Scientist: Which surface of the target, a bacterial MoaD/ThiS family protein, does this nanobody cover?

The target sequence is MKVINLQIKFVGIPLKNVKKKDYFLTIKTNQENITLKDVLQALSEKGIYVDLNLPGILVLINGINYQFLGGLHSEIKNGALLVITTFAGGG

The starting binder is QVQLVESGGGLVQAGGSLRLSCTASGRTLSTYDFAWFRQAPGKEREFLATVNFFDGTTYYMDSVKGRFTISRDKGKNTVYLQMDSLKPEDTAVYYCTALDMRRPSRMYWGQGTQVTVSS

The two are predicted to dock like this:
Amino acid sequence: MKVINLQIKFVGIPLKNVKKKDYFLTIKTNQENITLKDVLQALSEKGIYVDLNLPGILVLINGINYQFLGGLHSEIKNGALLVITTFAGGG
Amino acid sequence: QVQLVESGGGLVQAGGSLRLSCTASGRTLSTYDFAWFRQAPGKEREFLATVNFFDGTTYYMDSVKGRFTISRDKGKNTVYLQMDSLKPEDTAVYYCTALDMRRPSRMYWGQGTQVTVSS
């Protein structure tokens, strides 16, 4: 049984059920490694729904674009900082 | 679309330095993140470092932090990887990649450039 603690900052995201900038999440797991997909599922269980298909949505894992780390399969380690934000570009 | 061409690889002795270049052909790259990866024989491709092309913000994996420096030149549409204090373990094919942050579902890859570090 592993305990993974992480911090999630929601920046400029129109999530109706997220009122604050910092969210702390604890995941208890039997898995050797957890992924971004597991984190999003844990958030959904708490009523926080992140749609990665939103135009301009961006996930940073310790400052690194999640797509460089494997997208939904990116490994999330204890103490990670996730920033979930939107990139407002021209369109 | 973006096409990427890496250059600057070669043979170098341990402790030496190389600078890799990645030249992007295409339109304005201001919404792109660029990254360097490497793949050693028999190993999976490894992410090393990333740079935002517009503002130059960088991040590094611990394995290369302090030895490698990623940078960009907006006027030349080029991203660099300065590699110092090279070790035999750095021997790999080095790949440049680019990602449009507005449309993050597609990554563009170069063909790779070989770096060989002799002891």

Colleague: A largely hydrophobic patch: the target's helical Gln67, Phe68 and Leu69, and its loop residues Gly63, Ile64, Asn65 and Phe87. The binder surrounds Phe68 with side chains from all three CDR loops and the framework, while CDR1 and CDR3 meet Phe87. Numbering is sequential along each chain. These structures and outcomes are computed, and no binding has been measured.

Scientist: With binder replacements threonine 31 to leucine and leucine 99 to phenylalanine, how does binding compare with the start?

Colleague: It is predicted to be far worse. Thr31 in CDR1 lies against the target's Phe87, and Leu99 in CDR3 against its Asn65, Gln67 and Phe68. The variant has no reliable placement, and either larger side chain might cause crowding.

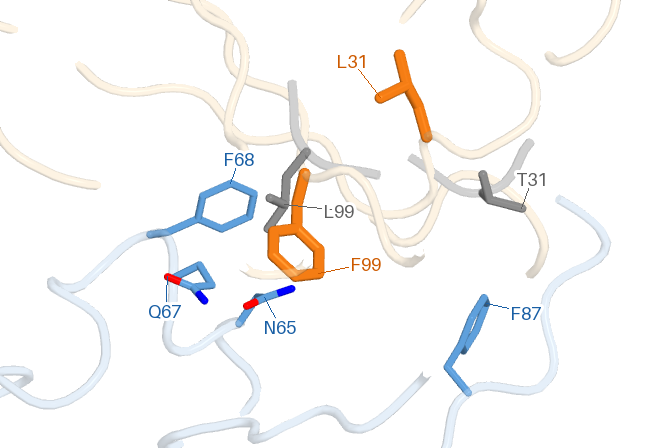
Threonine 31 to leucine and leucine 99 to phenylalanine near Asn65, Gln67, Phe68 and Phe87, with old side chains gray, new ones orange and target residues blue. Each close-up shows one of several predicted models, with close polar atoms joined by dashes; the text follows the consensus of the predictions, so the two can differ.

Scientist: Any benefit from threonine 50 to proline with arginine 102 to histidine?

Colleague: None, a large predicted liability. Thr50 in CDR2 meets the target's Phe68, and Arg102 in CDR3 its Phe87. The variant's position is uncertain. Proline may distort the backbone, but the two effects cannot be separated.

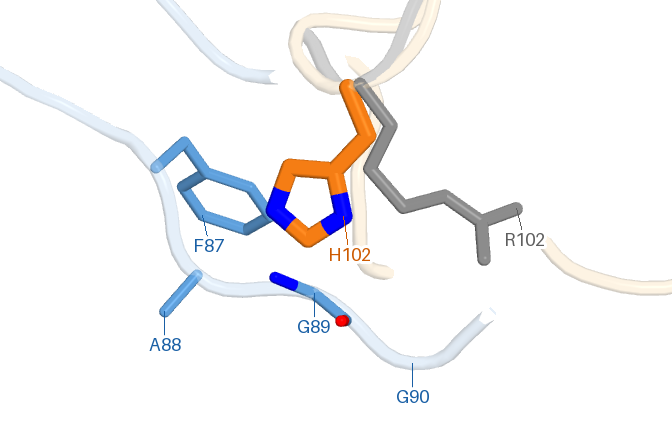
Arginine 102 to histidine, overlaid on the earlier pose, near target Phe87, Ala88, Gly89 and Gly90.

Scientist: Would arginine 102 to methionine alone change binding?

Colleague: Essentially no, by prediction, so the incumbent, the best design so far, stays. Methionine rests on the target's Phe87 as arginine does, suggesting that a long side chain matters more here than charge.

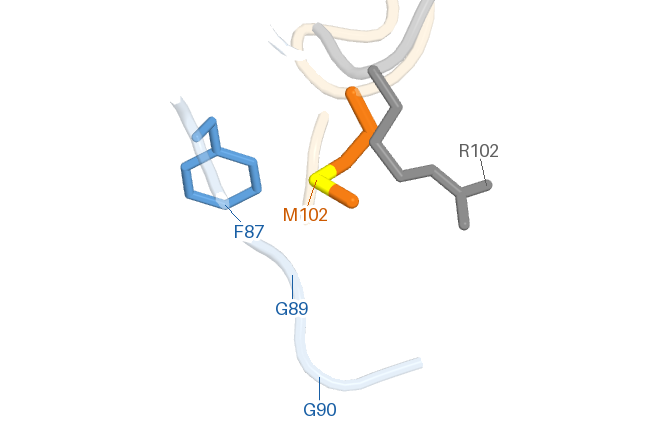
Arginine 102 to methionine near target Phe87, Gly89 and Gly90.

Scientist: How does aspartate 33 to glycine compare?

Colleague: Predicted binding is far worse. Asp33 in CDR1 sits against the target's Phe68, and without it no dependable complex emerges. Glycine may leave a gap or loosen the loop.

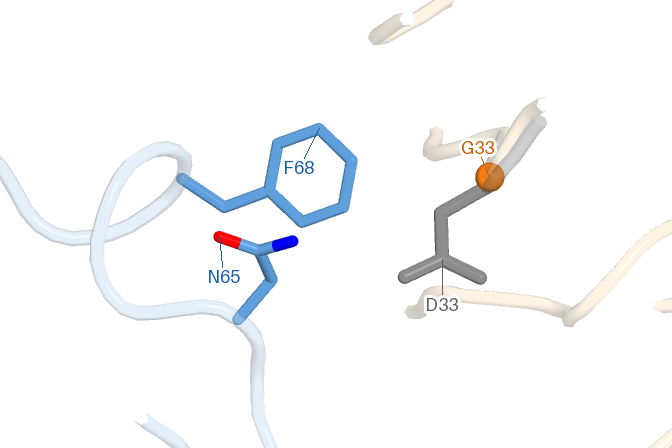
Aspartate 33 to glycine, overlaid on the earlier pose, near target Asn65 and Phe68.

Scientist: Is anything gained from threonine 57 to isoleucine with arginine 103 to histidine?

Colleague: Yes, a predicted benefit, and both enter the incumbent. Neither position, in CDR2 and CDR3 respectively, consistently touches the target before or after, so contacts don't explain the gain.

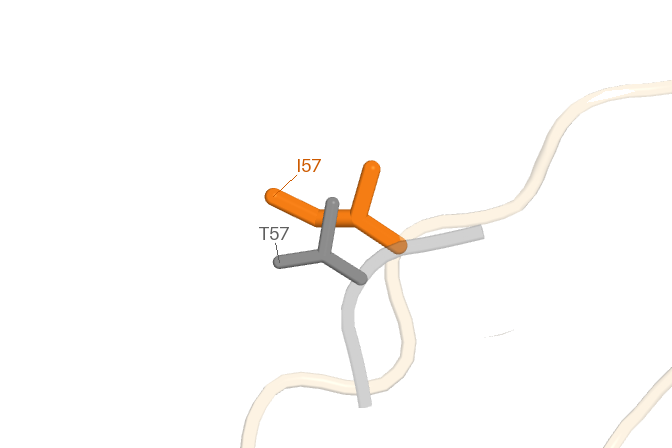
Threonine 57 to isoleucine, with no target residue close enough to draw.

Scientist: Would phenylalanine 34 to arginine with tyrosine 59 to leucine make a difference?

Colleague: Yes, much weaker predicted binding, with no trustworthy placement. Phe34 in CDR1 only grazes the target's Phe68, while Tyr59 in CDR2 covers its Gly63 and Ile64. Either the new charge or the loss of the rings could be responsible.

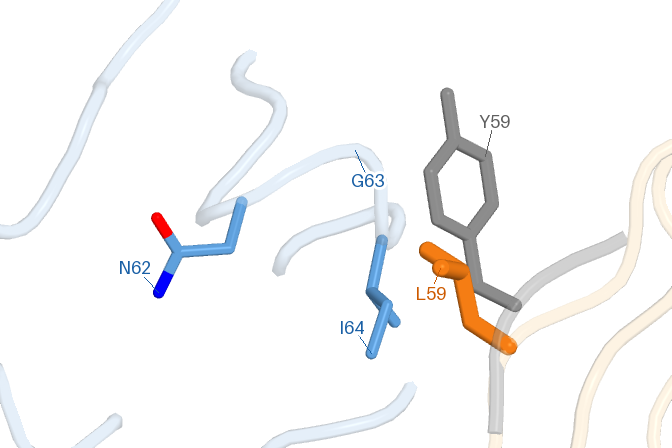
Tyrosine 59 to leucine near target Asn62, Gly63 and Ile64.

Scientist: How does tyrosine 59 to histidine compare with the incumbent?

Colleague: It is predicted to bind better and is carried forward. Histidine keeps the contacts with the target's Gly63 and Ile64. A smaller, polar ring may fit better beside the backbone that glycine leaves exposed.

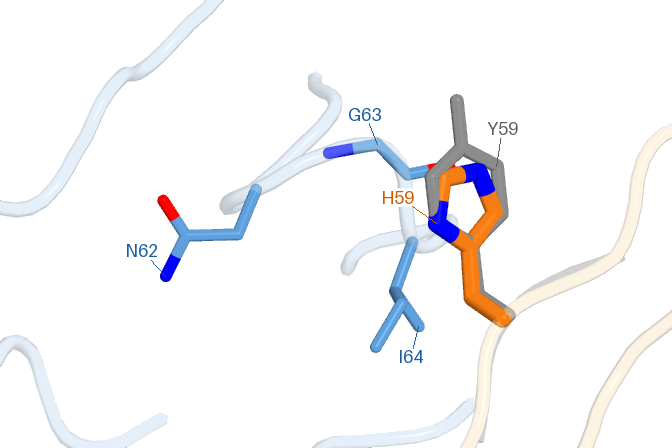
Tyrosine 59 to histidine near target Asn62, Gly63 and Ile64.

Scientist: Any benefit from phenylalanine 34 to tryptophan with arginine 102 to serine?

Colleague: No, a predicted liability. Trp34 still only brushes the target's Phe68, and short Ser102 loses steady contact with Phe87. The binder's Asp33 gains a hydrogen bond to the target's Asn65, apparently too little to compensate.

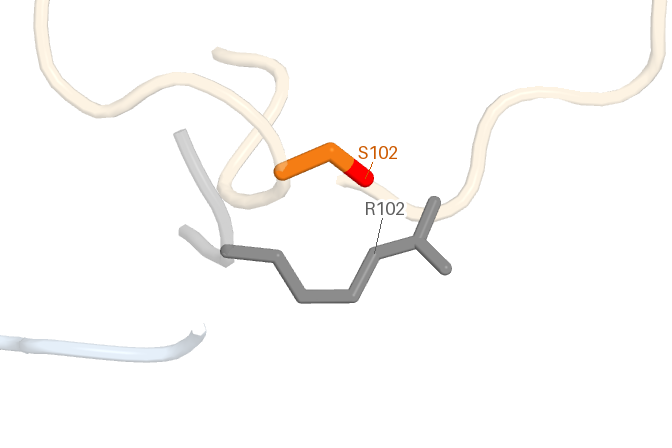
Arginine 102 to serine, with the old binder overlaid on the new pose and no target residue close enough to draw.

Scientist: Would threonine 31 to tyrosine with histidine 59 to phenylalanine alter binding?

Colleague: Yes, it is expected to weaken. Tyr31 loses threonine's contact with the target's Phe87. Phe59 still covers Gly63 and Ile64 but lacks histidine's polarity. Either could contribute.

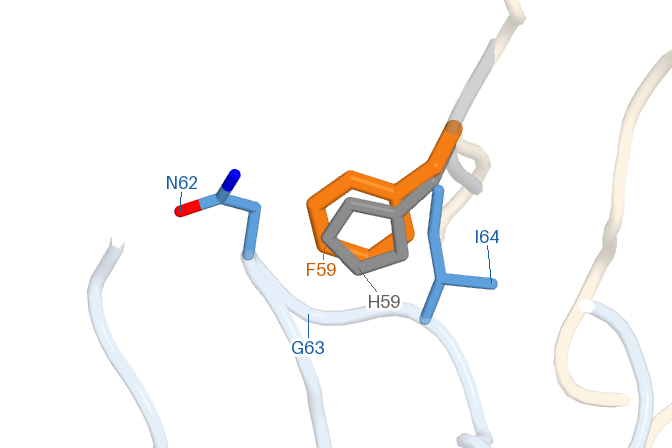
Histidine 59 to phenylalanine near target Asn62, Gly63 and Ile64.

Scientist: How does leucine 99 to phenylalanine with serine 105 to aspartate compare?

Colleague: Far worse, in the prediction. Phe99 keeps leucine's contacts with the target's Asn65, Gln67 and Phe68, while Asp105 in CDR3 loses serine's faint touch on Gln67. Both trials with Phe99 fare badly, hinting at a poor fit, though neither isolates it.

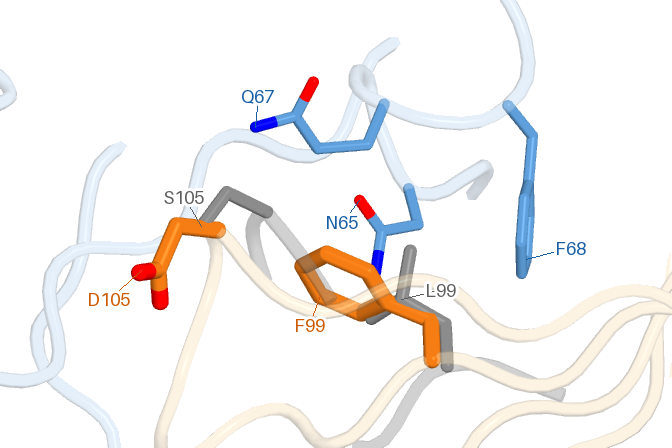
Leucine 99 to phenylalanine and serine 105 to aspartate near target Asn65, Gln67 and Phe68.

Scientist: Does aspartate 33 to arginine with serine 105 to alanine help?

Colleague: No, the predicted penalty is large and the binding arrangement unresolved. Ser105 hardly reaches the target's Gln67, so the likelier cause is a long, positive side chain replacing Asp33 beside Phe68.

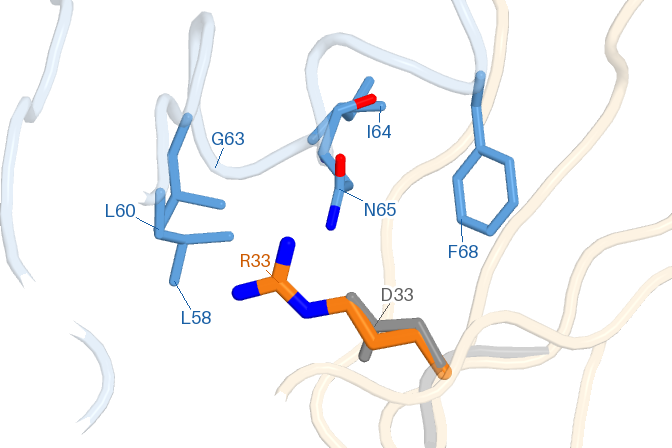
Aspartate 33 to arginine, overlaid on the earlier pose, near target Leu58, Leu60, Gly63, Ile64, Asn65 and Phe68.

Scientist: Would phenylalanine 53 to tryptophan make any difference?

Colleague: Essentially none is predicted, and the incumbent stays. Neither ring at this CDR2 position makes lasting contact with the target, so the extra surface probably goes unused.

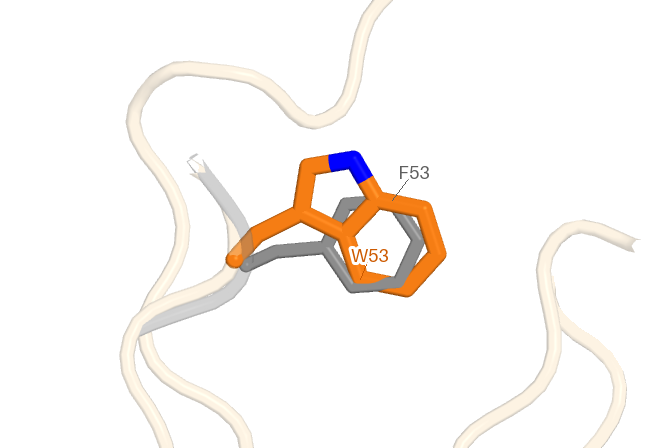
Phenylalanine 53 to tryptophan, with no target residue close enough to draw.

Scientist: How does threonine 31 to valine with phenylalanine 34 to tyrosine compare?

Colleague: Modelled binding is worse. Val31 keeps the contact with the target's Phe87, Tyr34 still just skims Phe68, and the binder's Phe54 now reaches Phe87 too. These contacts don't account for the decline.

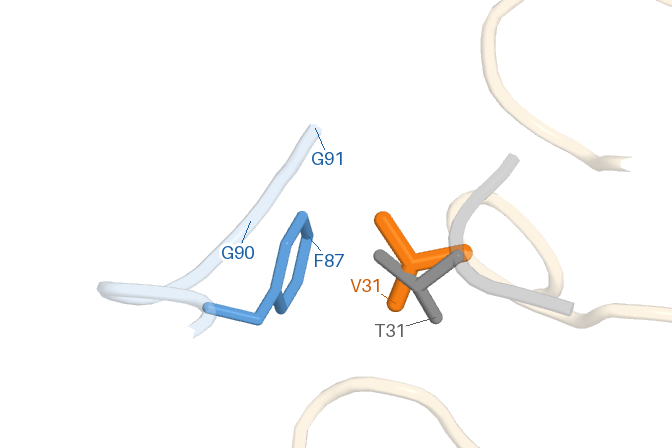
Threonine 31 to valine near target Phe87, Gly90 and Gly91.

Scientist: Any benefit from phenylalanine 34 to aspartate?

Colleague: None, it is a predicted liability. The marginal contact with the target's Phe68 persists, but others shift. The binder's Thr31 and Arg102 leave Phe87, its Phe53 moves onto that ring, and its Asp33 hydrogen-bonds to Asn65. Phe34 may therefore support the shape of the binding loops.

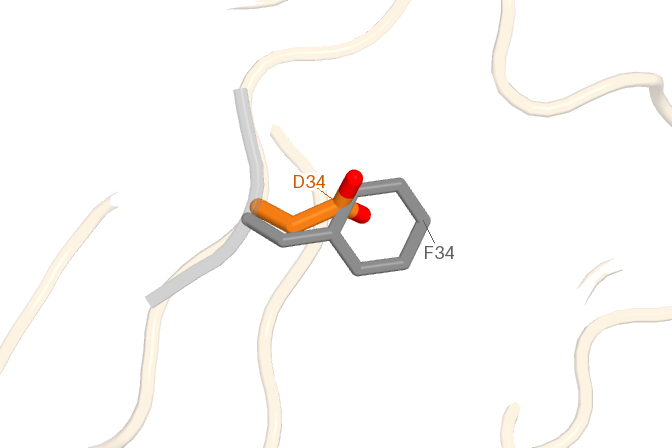
Phenylalanine 34 to aspartate, with no target residue close enough to draw.

Scientist: Would aspartate 33 to isoleucine with arginine 102 to valine change binding?

Colleague: Yes, it is predicted to be much weaker, with no credible placement. The original residues meet the target's Phe68 and Phe87 respectively. Branched isoleucine may fit poorly and valine may be too short, even though hydrophobic groups often suit aromatic rings.

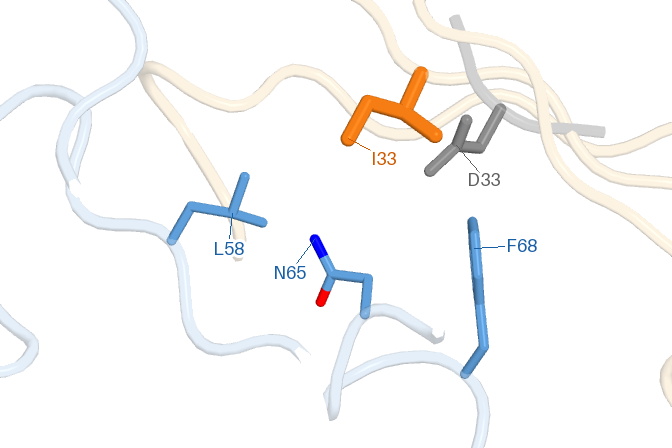
Aspartate 33 to isoleucine near target Leu58, Asn65 and Phe68.

Scientist: How does alanine 35 to valine with threonine 50 to phenylalanine compare?

Colleague: Predicted binding is far worse, and the docking is uncertain. Ala35 in CDR1 and Thr50 both border the target's Phe68, with Thr50 also touching Ile64 in the incumbent. Enlarging them plausibly fills the space Phe68 needs.

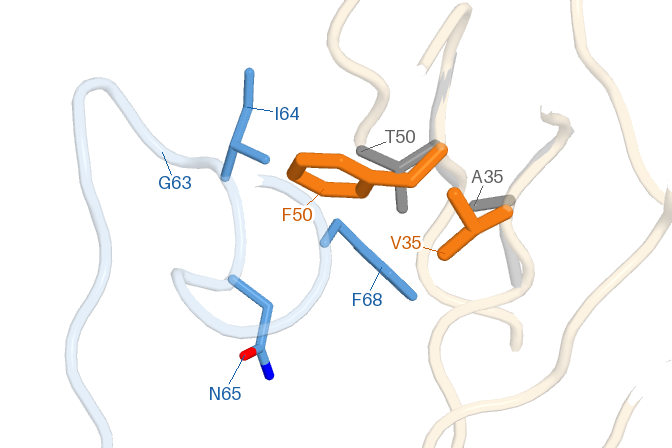
Alanine 35 to valine and threonine 50 to phenylalanine, overlaid on the earlier pose, near target Gly63, Ile64, Asn65 and Phe68.

Scientist: Is there a gain from methionine 101 to phenylalanine with serine 105 to tyrosine?

Colleague: No, a predicted loss. Phe101 in CDR3 keeps methionine's contact with the target's Phe87 and adds Leu58, while Tyr105, like serine, scarcely meets Gln67. The binder's Thr31 loses Phe87, so the added bulk may disturb the surrounding fit.

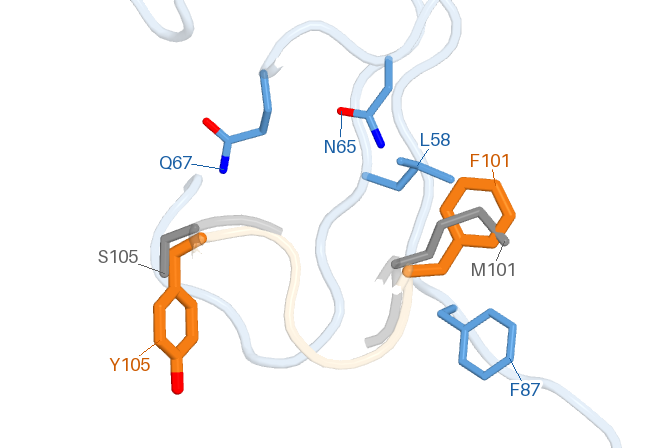
Methionine 101 to phenylalanine and serine 105 to tyrosine near target Leu58, Asn65, Gln67 and Phe87.

Scientist: Would threonine 97 to serine with methionine 107 to leucine leave binding any different?

Colleague: Yes, stronger by prediction, and both CDR3 replacements join the incumbent. Position 97 touches the target's Phe68 only lightly before and after, and Leu107 keeps methionine's contacts with Gln67 and Phe68. The more compact side chains may fit more comfortably, but neither can be credited alone.

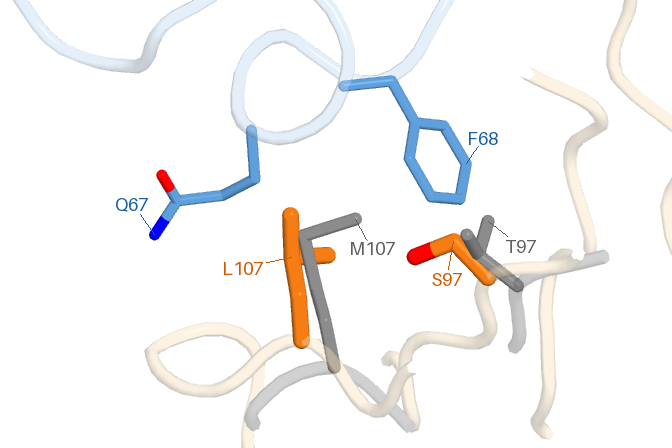
Threonine 97 to serine and methionine 107 to leucine near target Gln67 and Phe68.

Scientist: Which design is best overall?

Colleague: That one, carrying Ile57, His59, Ser97, His103 and Leu107. It is predicted to bind far better than the start, with moderate confidence in the interface.

Its sequence is QVQLVESGGGLVQAGGSLRLSCTASGRTLSTYDFAWFRQAPGKEREFLATVNFFDGITHYMDSVKGRFTISRDKGKNTVYLQMDSLKPEDTAVYYCSALDMRHPSRLYWGQGTQVTVSS

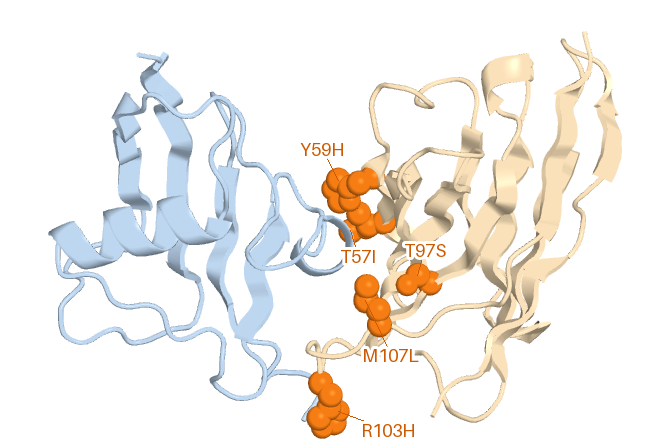
The final complex, with the target pale blue, the binder pale orange and side chains that differ from the start as orange spheres.

Scientist: So what does this target want from a binder?

Colleague: The predictions favor a close-fitting pocket for the target's Phe68. The binder lines it with small residues at Asp33, Ala35 and Thr50, framework aromatics at Phe37 and Phe47, and aliphatic side chains at Leu99 and Leu107. Beside it, the compact polar ring of the binder's His59 suits the target's Gly63 and Ile64, and the backbone of its Pro104 hydrogen-bonds to Gln67. The target's Phe87 is met by small Thr31, flexible Met101 and a long side chain at 102, either arginine or methionine.

They disfavor replacing the binder's Asp33 or Phe34, adding bulk at 35, 50 or 99, and shortening 102, although much of that evidence comes from paired replacements. Extra contacts alone are a poor guide here, since the predicted gains come with the replaced positions touching the same target residues as before, or none at all.